# Substitutions in a minibinder against a DUF559 domain-containing protein

The surface covered by this 78-residue minibinder is mostly helical, with hydrophobic patches bordered by polar and charged residues. It belongs to a DUF559 domain-containing protein from an Actinomycetes bacterium, and the sequence shown may be a single domain of that protein.

Target: MTSLARTIVDIARTCDLPTALVAAESALSQDLVQRGDWDEVLDQLPRWPGVNLAQRSLELATPDCADPLLSWCRGLFLTLGLPNPLCAVSVSHQEHAVGRFDFVWPDQAVMVMLDRTDATTEVQLRRLRDLRKQEDLMRMQGYIVLTVTTHELIHQARDVVARINAALTRAAA

Starting binder: MDEDALEEFKKSYKEAMKRMKSDSSPESLIKSFADGVQDYVKAALYYDEDSEEYKEAKDIMQEFMNEFFKKIEELLER

Computed backbone of the complex, before any changes:
Amino acid sequence: MTSLARTIVDIARTCDLPTALVAAESALSQDLVQRGDWDEVLDQLPRWPGVNLAQRSLELATPDCADPLLSWCRGLFLTLGLPNPLCAVSVSHQEHAVGRFDFVWPDQAVMVMLDRTDATTEVQLRRLRDLRKQEDLMRMQGYIVLTVTTHELIHQARDVVARINAALTRAAA
Amino acid sequence: MDEDALEEFKKSYKEAMKRMKSDSSPESLIKSFADGVQDYVKAALYYDEDSEEYKEAKDIMQEFMNEFFKKIEELLER
């Protein structure tokens, strides 16, 4: 426990934000640590290299993101200057769950969905159809819905962030 | 294709675990962890959220993180 909190602080001091969020959010979502645990560690290391960065990084960690891929992507978006989104958002309509959305900026009514490339089975195709219906409901509520492919995220991250940022700016106008 | 990415991740995971077993420095173990995160992301981005491949990659990553956490705890107990 104390050693895990120290390890997470050491990751946050020495690794990039995406990696730090993967570790911290995994531990938070599994109830292996609480924020107080690494706050104590940070108090003991006030002059170690990277301590201020680690504190800022760990303030961004949330127990609500239990998917390491989403933790990593959120860390990438924040590193590249986007405002902090909600991740893994569950939406209900008329007391029924509508769906789970990857990233949402509710104040600007913008959402981003990751488009993974392996939907070929009947189950996967039905899920894709349901997802499209959910996206259309959000568009009818005024949301800008962007889809980001694996290729874009890996090879064109700056372009992805520019697209998202443009959507966020237009919504504010 | 999809199975190839998962198999490459499994191979990388086994190599990372071997390095962690033979290496006791905190800096080296943290580097091995960061490398494992990158390998996971590369594999996981190929698979649909509901696919068996994604569920397996996610389970392997969770196992990797938990083994890393246990390894660090063992080092600090001594």

Binder helix 2 runs across target I11, V22, L69 and W72, with helix 3 alongside, and the loop between them approaches target R116 and R127. All structures, and all judgments of whether binding rises, falls or holds, are computed rather than measured. Each mutant is made from and compared with the template, the best design up to that point.

## A44L

Binder A44, in helix 2, rests against target L69. Changing it to leucine is predicted to hurt binding, and the template is retained. The mutant cannot be placed reliably on the target. A larger side chain might crowd this contact, but the model cannot establish that.

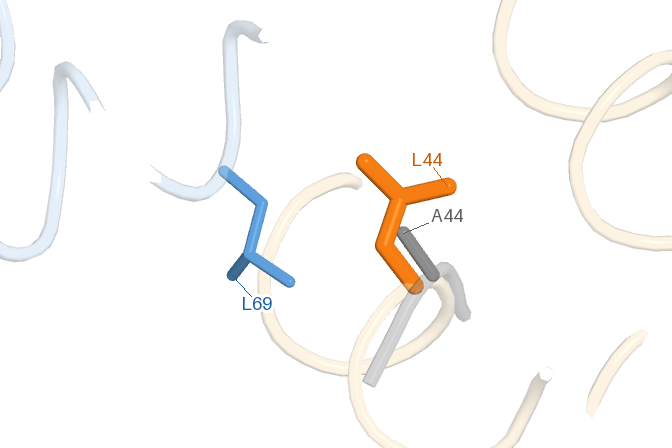
A44L is shown beside target L69, with the old side chain in gray, the new one in orange and target residues in blue. Throughout, dashed lines are the polar contacts of just the one model drawn; the description keeps to bonds found in a majority of the models.

## L45N

Binder L45, in helix 2, lies against target L69, T150, L153 and I154 and makes a backbone hydrogen bond with T150. If the binder takes on L45N, its predicted engagement is severely impaired, so L45 stays. No dependable binding arrangement emerges. The asparagine amide may fit poorly among these largely nonpolar neighbors.

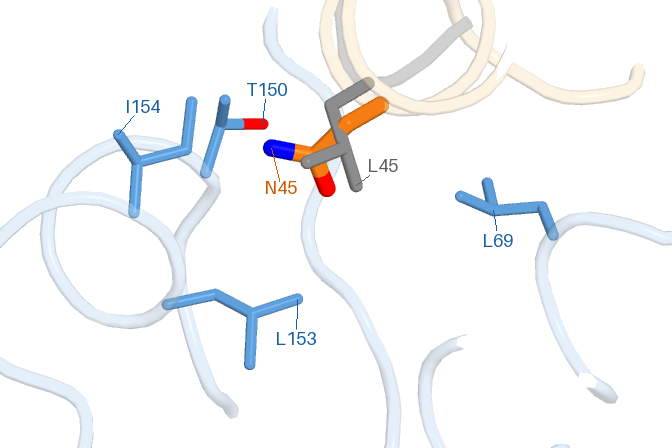
L45N, overlaid on the earlier design's pose, is shown with target L69, T150, L153 and I154.

## G36F and D48S

Binder G36, in helix 2, has no consistent target contact, while D48, in the loop, grazes target R116, Q124 and R127. Following G36F and D48S, predicted binding is enhanced, and this mutant becomes the template.

F36 also lacks a consistent contact, S48 brushes target R116, T117 and Q124, and binder F69 gains a contact with target A23. These small changes do not explain the gain. Replacing glycine could steady the helix, but neither substitution is tested alone.

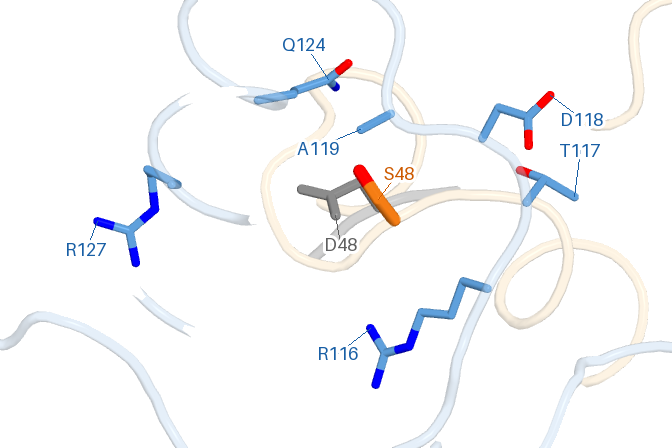
D48S is shown with target R116, T117, D118, A119, Q124 and R127.

## F33I

Binder F33, in helix 2, spans target I11, T19 and A23. In terms of predicted binding, F33I is a large step backward, and the template is unchanged.

Isoleucine reaches only target I11, while binder F69 shifts from target A23 toward A27 and L32. Hydrophobicity alone seems insufficient here: the shorter, branched side chain probably cannot cover the area that the ring does.

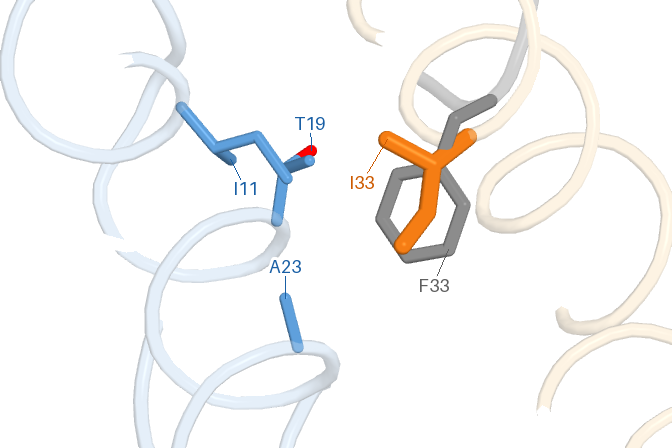
F33I is shown with target I11, T19 and A23.

## A44L with F36 and S48 present

Binder A44 still touches target L69 in this template. The A44L mutant's predicted affinity sinks far below the template's, and it is set aside.

L44 keeps the L69 contact, but binder L45 loses target L153 and binder Y46 loses its backbone hydrogen bond with target T117. Binder E49 moves away from target D102 to form a salt bridge with R116, and binder F69 gains target L32. The extra bulk may displace the neighboring segment at a net cost.

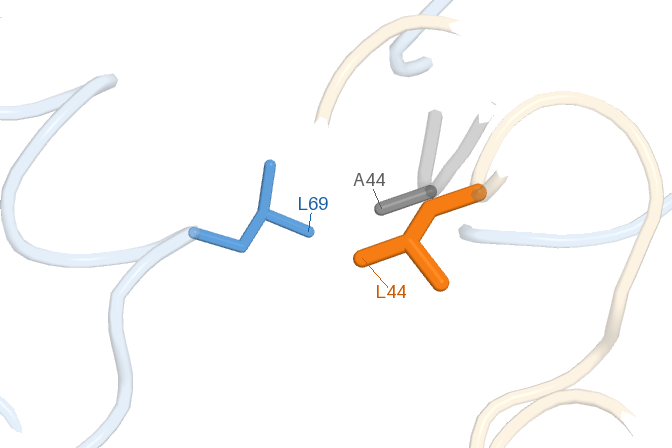
A44L is shown beside target L69.

## E49D and F69Y

Binder E49, in the loop, sits near the like-charged target D102, and binder F69, in helix 3, touches target L4 and A23. Together, E49D and F69Y are predicted to hurt binding, and neither is kept.

D49 forms a salt bridge with target R127, and Y69 retains target L4 while hydrogen bonding to the A23 backbone. Binder Y46 loses its backbone bond with target T117. The new polar contacts may not repay that loss or the cost of removing water from a hydroxyl, but the two substitutions cannot be separated.

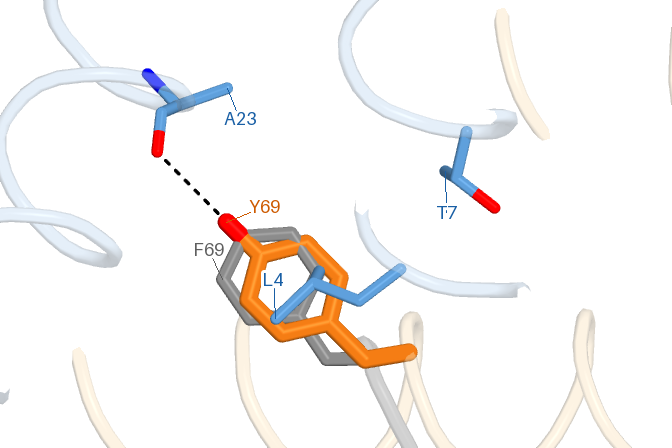
F69Y is shown with target L4, T7 and A23.

## L45S

Binder L45 sits among target L69, T150, L153 and I154 before this change. With L45S, engagement is expected to be enhanced, and the mutant becomes the template.

S45 retains only target T150, including the backbone hydrogen bond. Binder V41 now reaches target I154, and binder N66 hydrogen bonds to target Q30. Binder A44, Y46 and F69 lose their respective contacts with target L69, T117 and A23. A small side chain may let the helix settle differently. Since asparagine fares badly on the starting template, size or shape seems a likelier explanation than polarity.

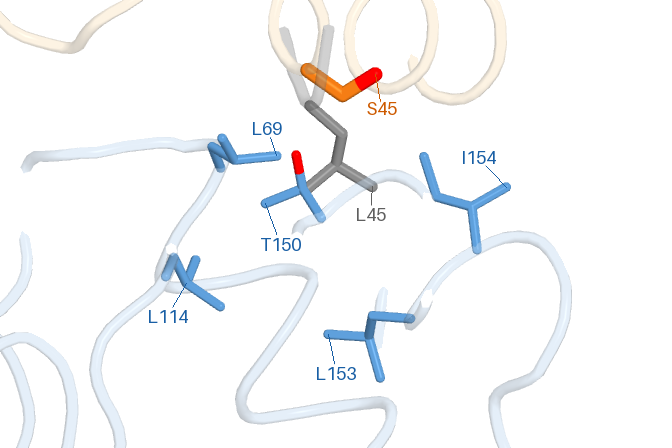
L45S is shown with target L69, L114, T150, L153 and I154.

## F69D and E73P

In helix 3, binder F69 touches target L4 and binder E73 touches target S3. Following F69D and E73P, predicted binding is sharply reduced, and the template stands.

Both contacts persist, but binder D50 loses its salt bridge with target R127, binder K58 loses target P68, and binder M65 loses target V22. Aspartate puts a charge against a leucine and proline tends to break helices, so either could disturb the fit.

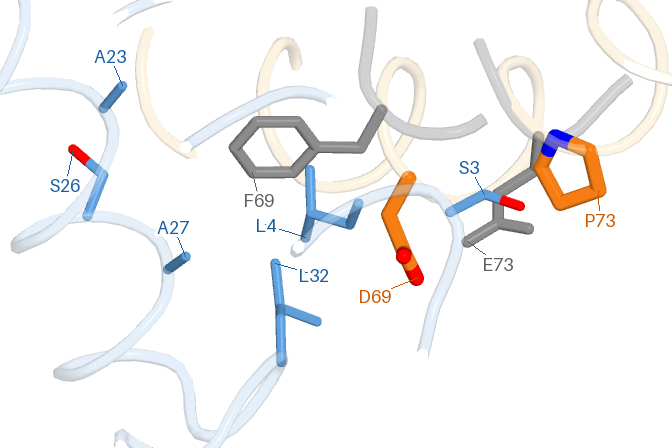
F69D and E73P are shown with target S3, L4, A23, S26, A27 and L32.

## F33Y and E73R

Binder F33 covers target I11, T19 and A23, and binder E73 meets target S3. In predicted binding, F33Y with E73R is a major setback, and both are discarded.

The model finds no trustworthy placement. The added hydroxyl may lack room in the hydrophobic patch, although the charge reversal at binder position 73 could also be responsible.

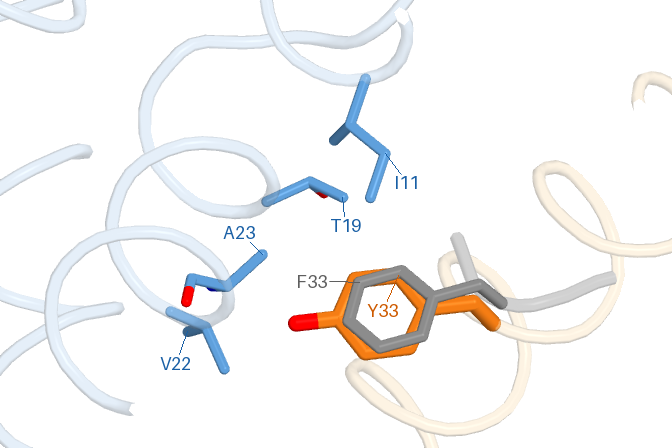
F33Y is shown with target I11, T19, V22 and A23.

## A44L with S45 present

Binder A44 now only skims target L69. The computed affinity of the A44L mutant falls well below that of the template, which is retained.

Leucine makes a firmer contact with L69, but binder D50 loses its salt bridge with target R127, and binder K58 and M65 lose target P68 and S26, respectively. The local gain appears to come at the expense of the wider fit.

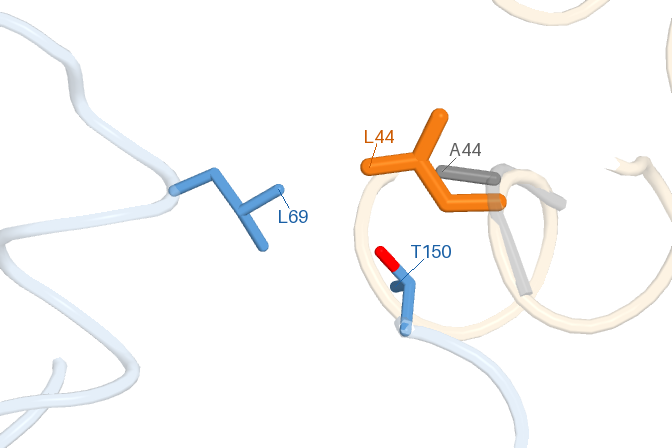
A44L is shown with target L69 and T150, with the old binder overlaid on the new pose.

## Y47W and F69L

Binder Y47, in the loop, lightly touches target R116, and binder F69 lies against target L4. Y47W with F69L is predicted to hurt binding badly, and neither is carried forward.

The binder's position on the target becomes uncertain. Tryptophan could crowd the loop, or leucine could cover too little of the L4 patch, and this mutant does not distinguish the two.

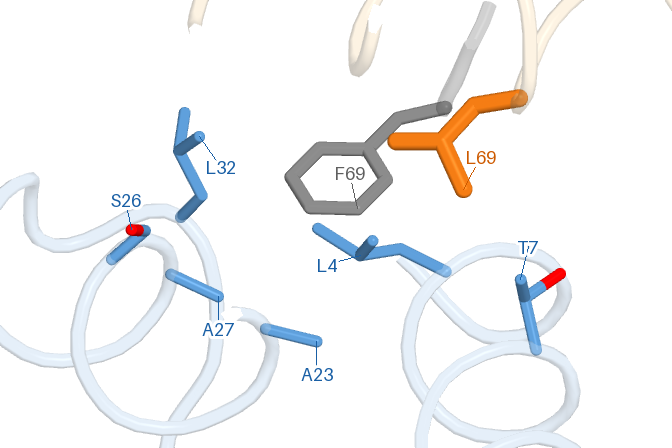
F69L is shown with target L4, T7, A23, S26, A27 and L32.

## V41I and E73L

Binder V41, in helix 2, nestles against target L69, W72 and I154, and binder E73 touches target S3. If the binder takes on V41I and E73L, engagement is expected to be greatly impaired, so the template stays.

Both new residues keep the same partners, while binder M65 loses target P68 and binder N66 loses its hydrogen bond with target Q30. Added bulk at binder position 41 might shift the helices, but the contacts explain little of so large a drop.

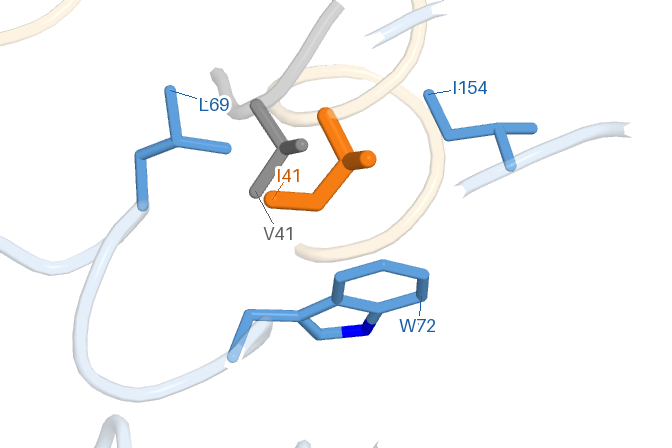
V41I is shown with target L69, W72 and I154.

## P26R

Binder P26, at the start of helix 2, makes no lasting target contact. Following P26R, predicted binding is enhanced, and the mutant becomes the template.

R26 hydrogen bonds to target S3, including its backbone, and to T7. Binder I72 also gains contact and a backbone hydrogen bond with S3, while binder M65 loses target V22. Arginine's length and hydrogen-bond donors probably extend the interface onto a polar edge that proline cannot reach.

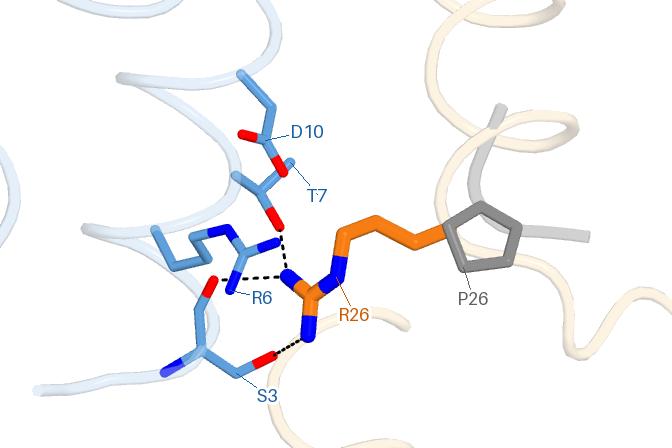
P26R is shown with target S3, R6, T7 and D10.

## A44L and I72V

Binder A44 grazes target L69 and T150. Binder I72, in helix 3, touches target S3 and T7 and has a backbone hydrogen bond with S3. In terms of predicted binding, A44L with I72V is an improvement, and the pair enters the template.

L44 rests on target L69, and V72 meets target S3, L4 and T7 without the backbone bond. Binder R26 settles against target R6 and T7, and binder F33 adds target V22. Binder Y40 loses target P68 and L69, and binder Y54 loses its hydrogen bond with target D67.

Because A44L alone loses on three earlier templates, its effect may depend on context. The smaller V72 or the presence of R26 could allow a seating that accommodates leucine, but V72 might instead supply the gain itself.

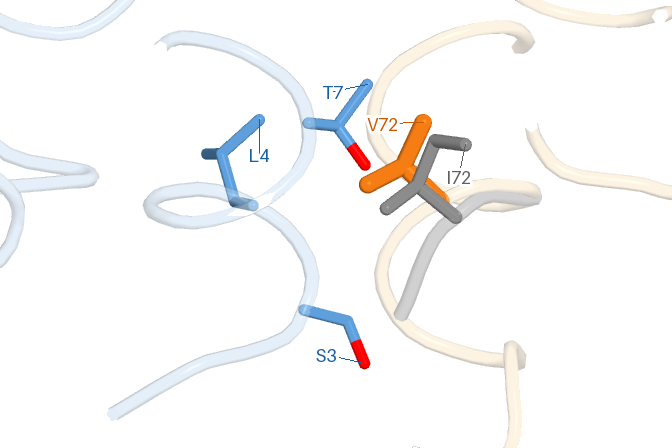
I72V is shown with target S3, L4 and T7.

## I30D

Binder I30, in helix 2, lies across target T7, D10 and I11. The I30D mutant's predicted affinity drops far below the template's, and I30 is kept.

No reliable complex is obtained. Aspartate probably gives up hydrophobic contact with I11 while bringing a negative charge close to D10.

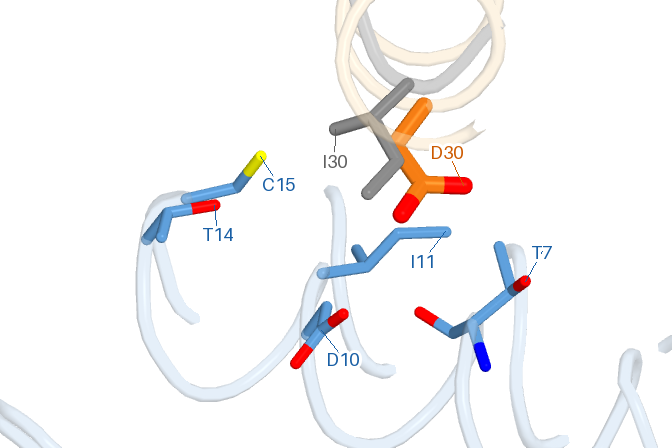
I30D, overlaid on the earlier design's pose, is shown with target T7, D10, I11, T14 and C15.

## I30L and E49D

Binder I30 contacts target T7, D10 and I11. Binder E49 now lies against target R116, forming a salt bridge and a hydrogen bond between backbones. I30L with E49D is predicted to hurt binding substantially, and the template is unchanged.

L30 loses target T7, and D49 keeps the salt bridge but not the backbone bond. Binder R26 loses its packing against target R6 and T7, and binder E77 loses a hydrogen bond with target S3, although binder F68 gains T7. Either the altered branching or the shorter acid could be at fault.

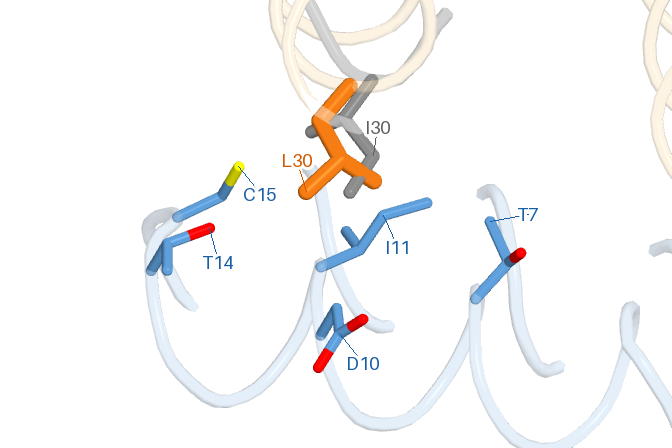
I30L is shown with target T7, D10, I11, T14 and C15.

## The resulting design

The best design overall carries P26R, G36F, A44L, L45S, D48S and I72V. It is predicted to bind far better than the starting design, and its interface is modelled with confidence.

Final binder: MDEDALEEFKKSYKEAMKRMKSDSSRESLIKSFADFVQDYVKALSYYSEDSEEYKEAKDIMQEFMNEFFKKVEELLER

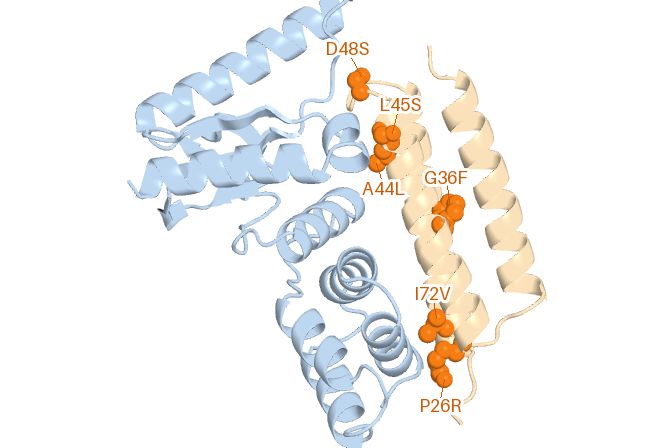
The final complex is shown with the target in pale blue, the binder in pale orange and the side chains that differ from the start as orange spheres.

## What the target wants from a binder

The predictions favor a hydrophobic helix face, with binder I30 over target T7, D10 and I11, and the ring of binder F33 spanning target I11, T19, V22 and A23. Binder V37 meets target V22, and binder V41 fits against target L69, W72 and I154. From helix 3, binder F68, F69 and V72 cover the target's I11, L4 and T7 region. Every replacement of binder V41, F69 or E73 loses, though always alongside a second substitution.

At the edges, the predictions favor a long hydrogen-bond donor at binder position 26, near target T7, and a small serine at binder position 45, beside target T150. Acidic binder residues E49, D50 and K58's neighborhood supply the charge pairing: E49 and D50 meet target R116 and R127, while the basic K58 meets target D67.

The predictions argue against aspartate at binder position 30, isoleucine at 33 and asparagine at 45. Leucine at binder position 44 is favored only in the design that also carries R26 and V72, so added bulk is best judged by its effect on the whole interface.